Mutating a nanobody against a virulence factor domain-containing protein

The target is a virulence factor domain-containing protein from Pseudomonadota, and the sequence used here may be a single domain of it. The binding site spans helices, strands and a loop, mixing charged side chains with methionines and aromatic rings.

Target sequence: MEKVIVCWRDVPAQVIIKHRRKRATVELSERFQKAIDKAAMRAGKADSDAYMEDWCRRSSPHAGVGSLEDIAKNVADSIESDYSDDVLSKMVADVGYRVR

Starting nanobody: QVQLVESGGGLVQAGDSLRLSCAASGRTSSIKYMAWFRQAPGKEREFVAAISWSIGSAYYADSVRGRFTISKDNAKNTVNLRMNSLKSEDTAIYYCAAGSNLYYLLKQLGGGYDYWGQGTQVTVSS

In silico complex, binder last:
Amino acid sequence: MEKVIVCWRDVPAQVIIKHRRKRATVELSERFQKAIDKAAMRAGKADSDAYMEDWCRRSSPHAGVGSLEDIAKNVADSIESDYSDDVLSKMVADVGYRVR
Amino acid sequence: QVQLVESGGGLVQAGDSLRLSCAASGRTSSIKYMAWFRQAPGKEREFVAAISWSIGSAYYADSVRGRFTISKDNAKNTVNLRMNSLKSEDTAIYYCAAGSNLYYLLKQLGGGYDYWGQGTQVTVSS
Repeated sequence: MEKVIVCWRDVPAQVIIKHRRKRATVELSERFQKAIDKAAMRAGKADSDAYMEDWCRRSSPHAGVGSLEDIAKNVADSIESDYSDDVLSKMVADVGYRVR
Repeated sequence: QVQLVESGGGLVQAGDSLRLSCAASGRTSSIKYMAWFRQAPGKEREFVAAISWSIGSAYYADSVRGRFTISKDNAKNTVNLRMNSLKSEDTAIYYCAAGSNLYYLLKQLGGGYDYWGQGTQVTVSS
């Protein structure tokens, strides 16, 4: 099965799990979209075409058990844990990028 | 259940300014974005502007950027569109929209919004 993370620059927004023409989608909590909006404003991306250019999809093979919905939720929960409010604040300051 | 009511449309001359307002009522706590779309006769509905309800970041179609300004008043649950330097090409029915997902809307015209107003006519004479 396939895991797809929909991101604006490095900020994740949505998890998609695909298997055999079926999919499950989980939206991340509102704080991620708020971070994207703040980062986009900071980056001067008020033009809708310019804003859309920075959306991307990051696909990878994924192994999991249970329903696609459960697998998607588990991936989303892991992302929620990994991206604290402090991490997102730093990403906003770096205009949507995660500094290494 | 959210109801959206547009106002402020009318007939103006090219070069004039006009201000549209959209009032939201009902269960508005789920609204994350408010937006304006427009549809000219014989054309598909197109995106004009959107604003993030909580953050206030604004997004514009290229055709209106620099001329139109979207703003919000959270206390009144309203969004406004100030339209400057109007052109005959701006003639359309203007629709207010509210919803939760800007990405789908910008990717698929008309998608990703839960609620739409009935529209207000703007006519720009040359």

Residues are numbered sequentially along each chain, not by an antibody scheme. All structures and binding outcomes here are computed, and none has been checked by experiment. Each design mutates the baseline, meaning the best binder so far.

1. Y33H/Y59F is predicted to make the starting nanobody bind far worse. Binder Y33 in CDR1 hydrogen-bonds to target Q33 and D37, while binder Y59 in CDR2 bonds to that same aspartate and rests against target Y51. Histidine has a shorter reach and phenylalanine lacks the hydroxyl, so D37 plausibly loses both partners. The variant cannot be placed reliably on the target and is dropped.

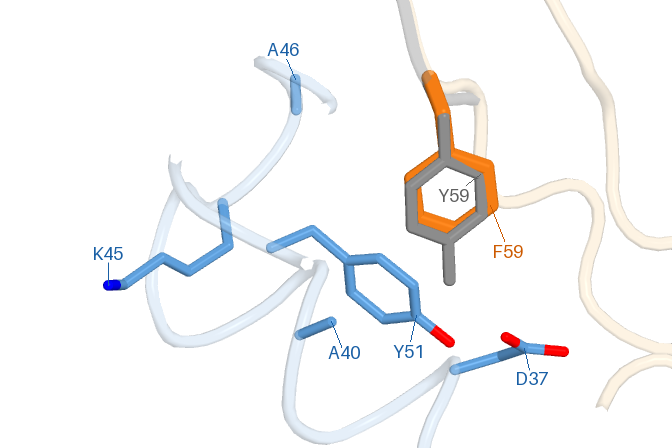
Y59F is overlaid on the baseline pose, with the old side chain gray, the new one orange and target residues, including D37 and Y51, blue. The close-ups each come from a single predicted structure, whose polar contacts are dashed; a bond that most other predictions lack is treated as absent in the text.

2. Following S52A/Y59F, the modelled complex is far less stable. Both CDR2 residues originally offer a hydroxyl to target D37, and neither replacement can. Enclosing a carboxylate without hydrogen-bond donors is generally costly, which may explain the result, although no trustworthy structure emerges to confirm it. The baseline stays.

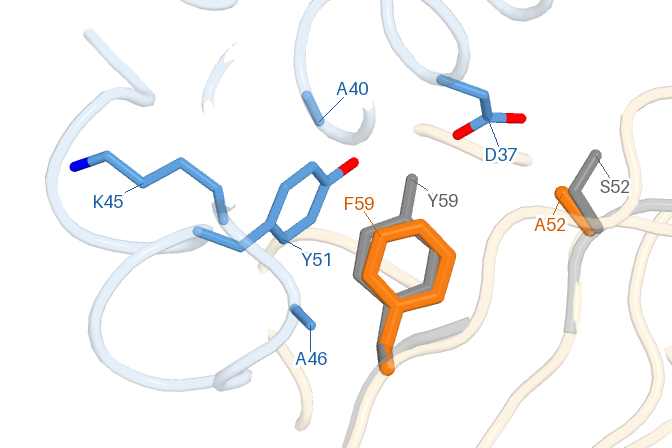
S52A/Y59F is overlaid on the baseline pose near target D37, A40 and Y51.

3. If N101F/L106E is introduced, the predicted verdict is severe impairment. In CDR3, N101 only grazes target E27, whereas L106 nestles against target S48, Y51 and M52. Glutamate would bring a charge into that largely nonpolar patch, and phenylalanine might crowd its surroundings. With the variant's placement uncertain, either could be responsible, and both are discarded.

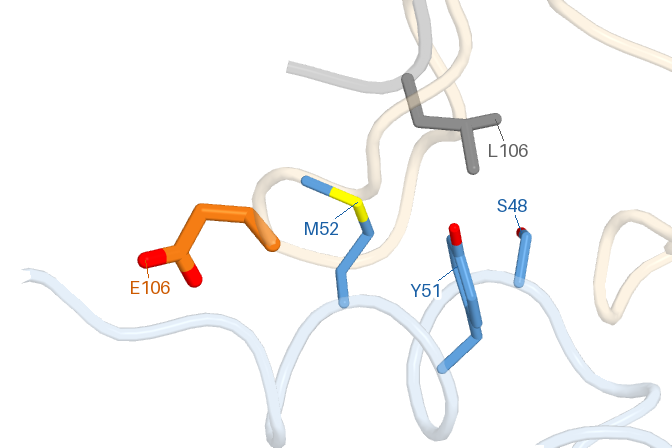
L106E is overlaid on the baseline pose beside target S48, Y51 and M52.

4. With I55G, predicted binding is essentially unaffected. The CDR2 isoleucine lies against target K34, D37 and K38, while glycine keeps no lasting contact. Binder S52 also loses its bond to target D37, but binder Y59 gains contact with target M41, and binder D62 forms a backbone hydrogen bond with target D47. These shifts may offset each other, and the baseline keeps I55.

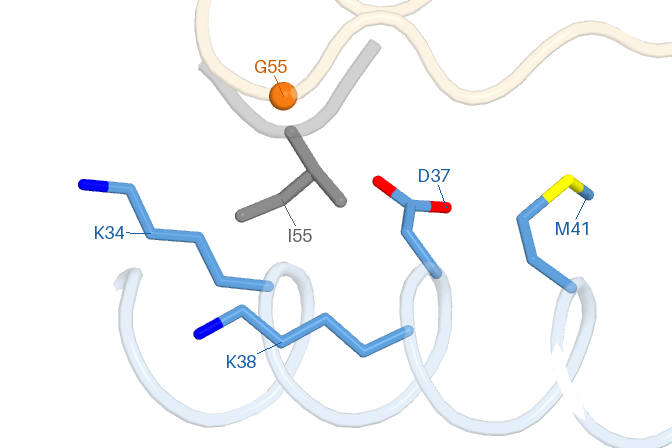
I55G is shown with target K34, D37, K38 and M41.

5. Taken alone, the Y33K variant is expected to bind far less tightly than the baseline. Lysine might seem a natural partner for target D37, yet no dependable binding arrangement is found. A flexible, charged chain apparently cannot replace a ring that touches target Q33 and D37 while holding a hydroxyl within reach of both. The binder keeps Y33.

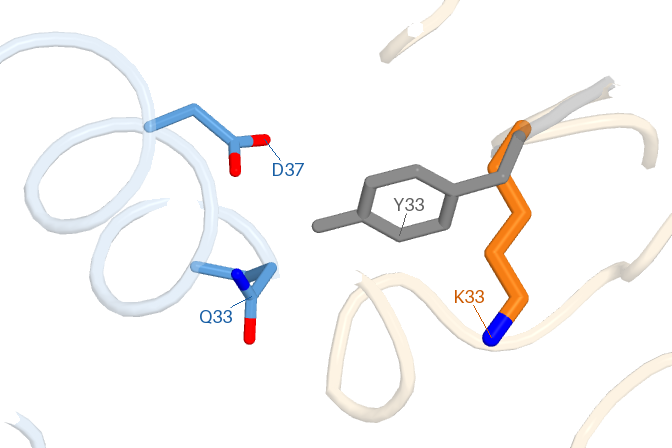
Y33K is overlaid on the baseline pose next to target Q33 and D37.

6. A58D/Y104F is predicted to make the nanobody bind far worse. Binder A58 in CDR2 only brushes target A46, as Y104 in CDR3 does target Q14. Such light contacts do not explain so large a loss, and the variant has no reliable structure. The added charge or the missing hydroxyl could matter, and neither mutation is kept.

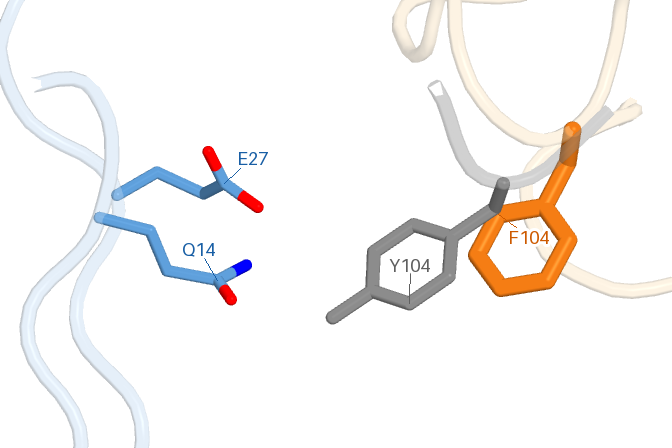
Y104F is overlaid on the baseline pose near target Q14 and E27.

7. Following Y113N, the modelled complex is far more stable, and this design becomes the baseline. Neither residue at this CDR3 position makes sustained contact with the target. Elsewhere, binder Y59 gains contact with target M41, while target D37 loses its bond to binder S52 and its contact with binder S57. The salt bridge from binder R65 to target D47 also disappears. These changes do not explain the gain, which might come indirectly from the shape of CDR3.

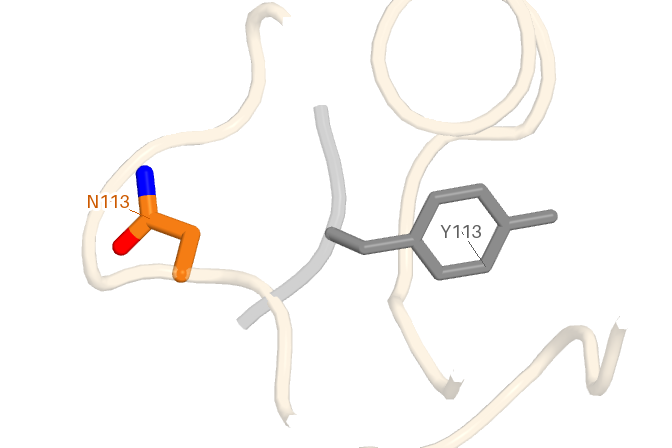
Y113N is shown with the old binder overlaid on the new pose and no target residue close enough to draw.

8. If S57T/L106M is introduced, the computed verdict is impairment. In CDR2, threonine keeps serine's contact with target M41 and also touches target D37, bonding to its backbone. In CDR3, methionine adds target S48 to leucine's contacts with Y51 and M52. Binder S52 regains its bond to target D37, but binder Y59 loses target M41, perhaps crowded by the branched threonine. Added contacts need not make a better design, and the baseline stands.

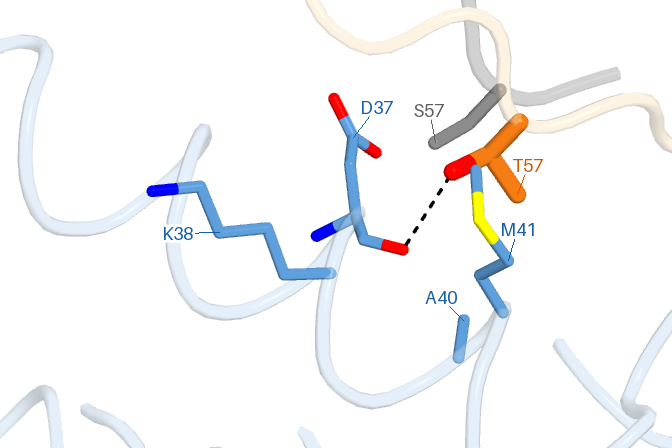
S57T is shown with target D37, K38, A40 and M41.

9. With I55L/N101S, predicted binding suffers greatly. Binder I55 now touches only target K38, and leucine extends this to K34 and D37, while serine gives up the faint contact of N101 with target E27. Binder S52 bonds to target D37 again, and binder Y104 settles against target Q14. The contacts offer no clear reason for the loss, and the pair is dropped.

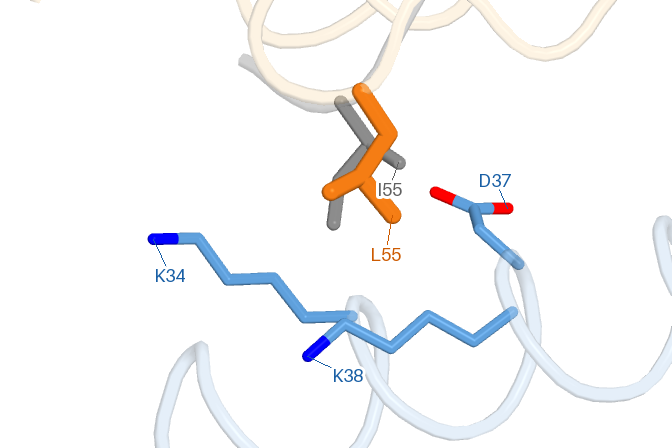
I55L is shown with target K34, D37 and K38.

10. The K32Y/N101S variant is expected to bind more tightly than the baseline, and replaces it. In CDR1, tyrosine lies against target E30 as lysine did, so that contact seems not to need a positive charge. Binder S101 again makes no lasting contact. Binder S52 recovers its bond to target D37, and binder Y59 and Y103 gain contacts with target A40 and V6, respectively. Since design 9 shares N101S, the contrast points to the accompanying mutations, though the serine's own effect remains unknown.

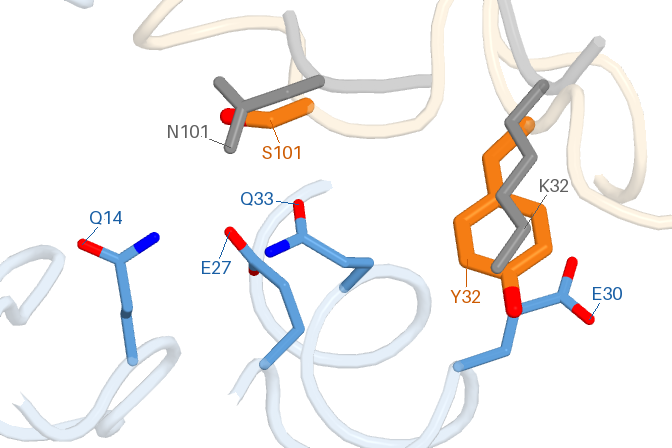
K32Y/N101S is shown with target Q14, E27, E30 and Q33.

11. I55L/Y103R is predicted to make the nanobody bind far worse. Binder I55 touches target D37 and K38, while Y103 in CDR3 lies among target V6, M52 and W55, a hydrophobic group that probably suits arginine poorly. However, the variant cannot be positioned with confidence, and I55L also features in the loss in design 9, so arginine cannot take all the blame. Neither mutation is kept.

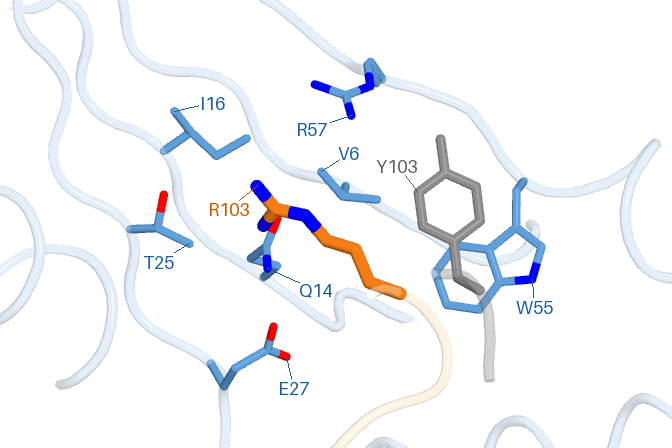
Y103R is overlaid on the baseline pose among target residues including V6, I16, W55 and R57.

12. Following A58E/K107G, the modelled complex is less stable. Binder K107 in CDR3 leans on target M52, presumably through its hydrocarbon stem, and glycine hardly reaches it. At binder position 58, alanine skims target M41 and A46, and glutamate only the latter. Binder Y103 gains a hydrogen bond to target R57, but binder Y59 loses target A40 and M41. The lost nonpolar contact may outweigh the new bond, and the baseline holds.

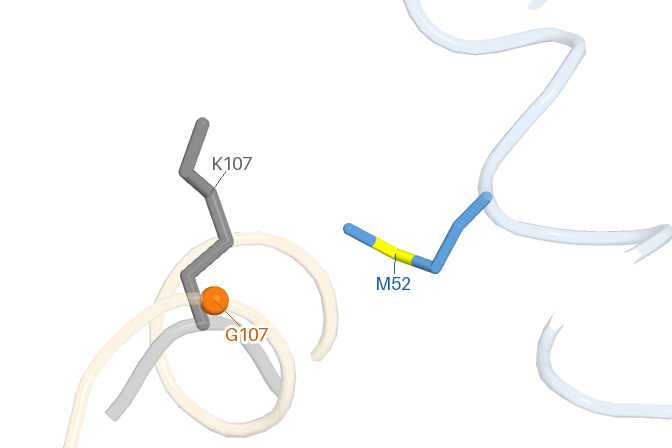
K107G is shown beside target M52.

13. If L106M/K107L is introduced, the predicted verdict is improvement, and both mutations are carried forward. Methionine keeps leucine's contacts with target Y51 and M52 and also reaches S48, while the new leucine at 107 meets target M52 without lysine's charge. Together they plausibly cover this nonpolar surface better. L106M makes the same contacts in design 8, which fares worse, so those contacts alone do not guarantee a gain.

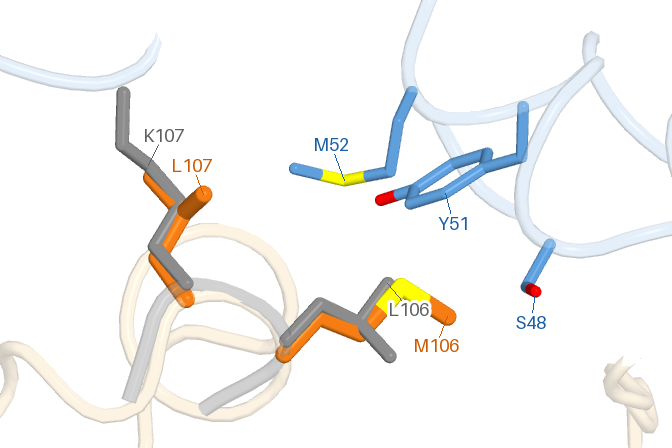
L106M/K107L is shown with target S48, Y51 and M52.

14. With Y33L/L107Y, predicted binding suffers greatly. Leucine cannot supply the hydrogen bonds that binder Y33 makes to target Q33 and D37, and tyrosine at 107 may be too bulky beside target M52. No reliable complex is obtained, as with the other replacements of Y33, which makes that mutation the likelier cause. The baseline is unchanged.

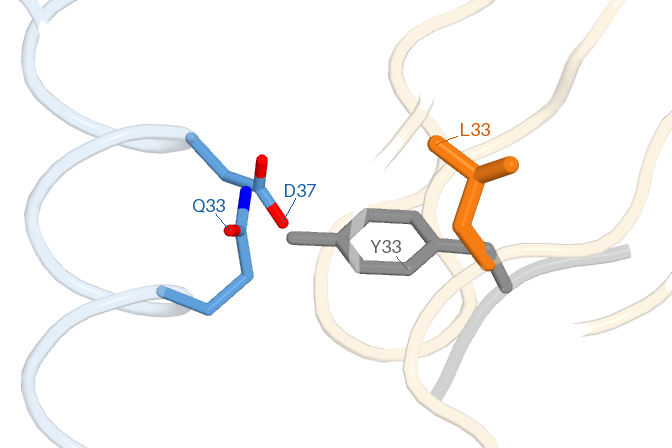
Y33L is overlaid on the baseline pose next to target Q33 and D37.

15. The S57Q/L107I variant is expected to bind less tightly than the baseline and is set aside. Glutamine preserves serine's contact with target M41, but isoleucine, branching nearer the backbone than leucine, almost loses target M52. Binder I55 gains target K34, while binder Y59 loses target M41, as it does alongside S57T. A larger residue at 57 may disturb Y59, although the two mutations' effects cannot be separated.

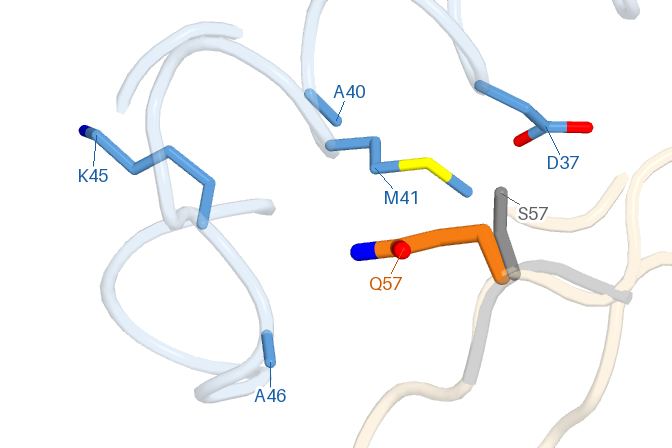
S57Q is shown with target D37, A40, M41, K45 and A46.

16. Y59F/Y104W is predicted to make the nanobody bind worse. Phenylalanine stays against target M41, A46 and Y51 but loses A40 and the hydrogen bond to D37. In this baseline, binder Y104 hydrogen-bonds to target Q14 and R57, whereas tryptophan touches both but bonds only to Q14. A new backbone hydrogen bond between binder D62 and target D47 apparently does not make up for the missing hydroxyls, so both tyrosines stay.

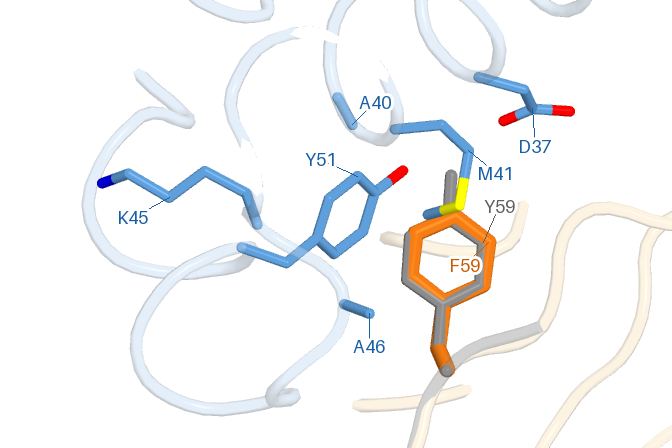
Y59F is shown with target residues including D37, M41, A46 and Y51.

17. Following S54D, the modelled complex is about equally stable. The CDR2 serine lightly touches target E30 and K34. Aspartate forms a salt bridge with that lysine but also sits near the glutamate's like charge, and binder S52 loses its bond to target D37. The gains and costs may cancel, and the baseline keeps S54.

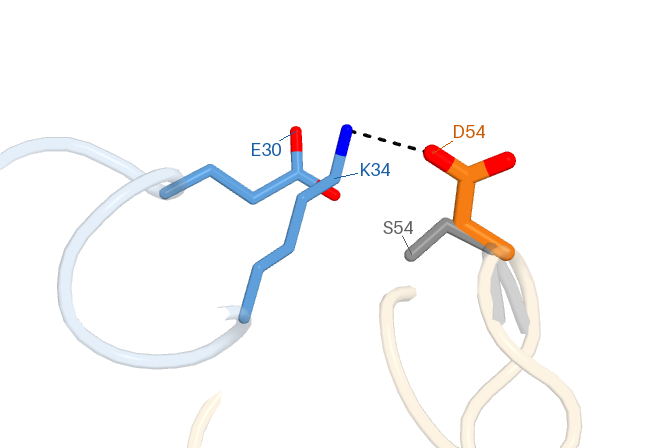
S54D is shown with target E30 and K34.

The best design overall is design 13, which carries K32Y/N101S/L106M/K107L/Y113N. It is predicted to bind far better than the starting nanobody, and its interface is modelled with confidence.

Final sequence: QVQLVESGGGLVQAGDSLRLSCAASGRTSSIYYMAWFRQAPGKEREFVAAISWSIGSAYYADSVRGRFTISKDNAKNTVNLRMNSLKSEDTAIYYCAAGSSLYYLMLQLGGGNDYWGQGTQVTVSS

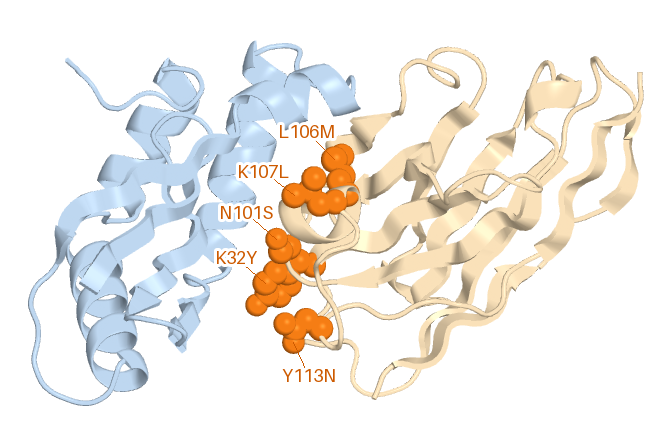
The final complex shows the target in pale blue and the binder in pale orange, with side chains that differ from the start as orange spheres.

Against this target, the predictions favor tyrosines at binder positions 33 and 59, each offering a hydroxyl to target D37. Every design replacing either fares worse, although only Y33 is tested alone. Binder S52 also bonds to that aspartate, but its bond can lapse without harm. Around this center, binder Y32 meets target E30, a small S57 sits beside target M41, and the framework contributes F47 against target S48 and backbone bonds from Y60 to target A46 and S48.

In CDR3, the predictions favor uncharged, largely hydrophobic side chains (L102, Y103, M106 and L107) over target V6, Y51, M52 and W55, with binder Y104 bonding to target Q14 and R57. They also favor asparagine over tyrosine at 113, away from direct contact. On the less certain evidence of paired mutations, they argue against charges at binder positions 58, 103 and 106, leucine at 55, larger residues at 57, and side chains at 107 that fall short of target M52.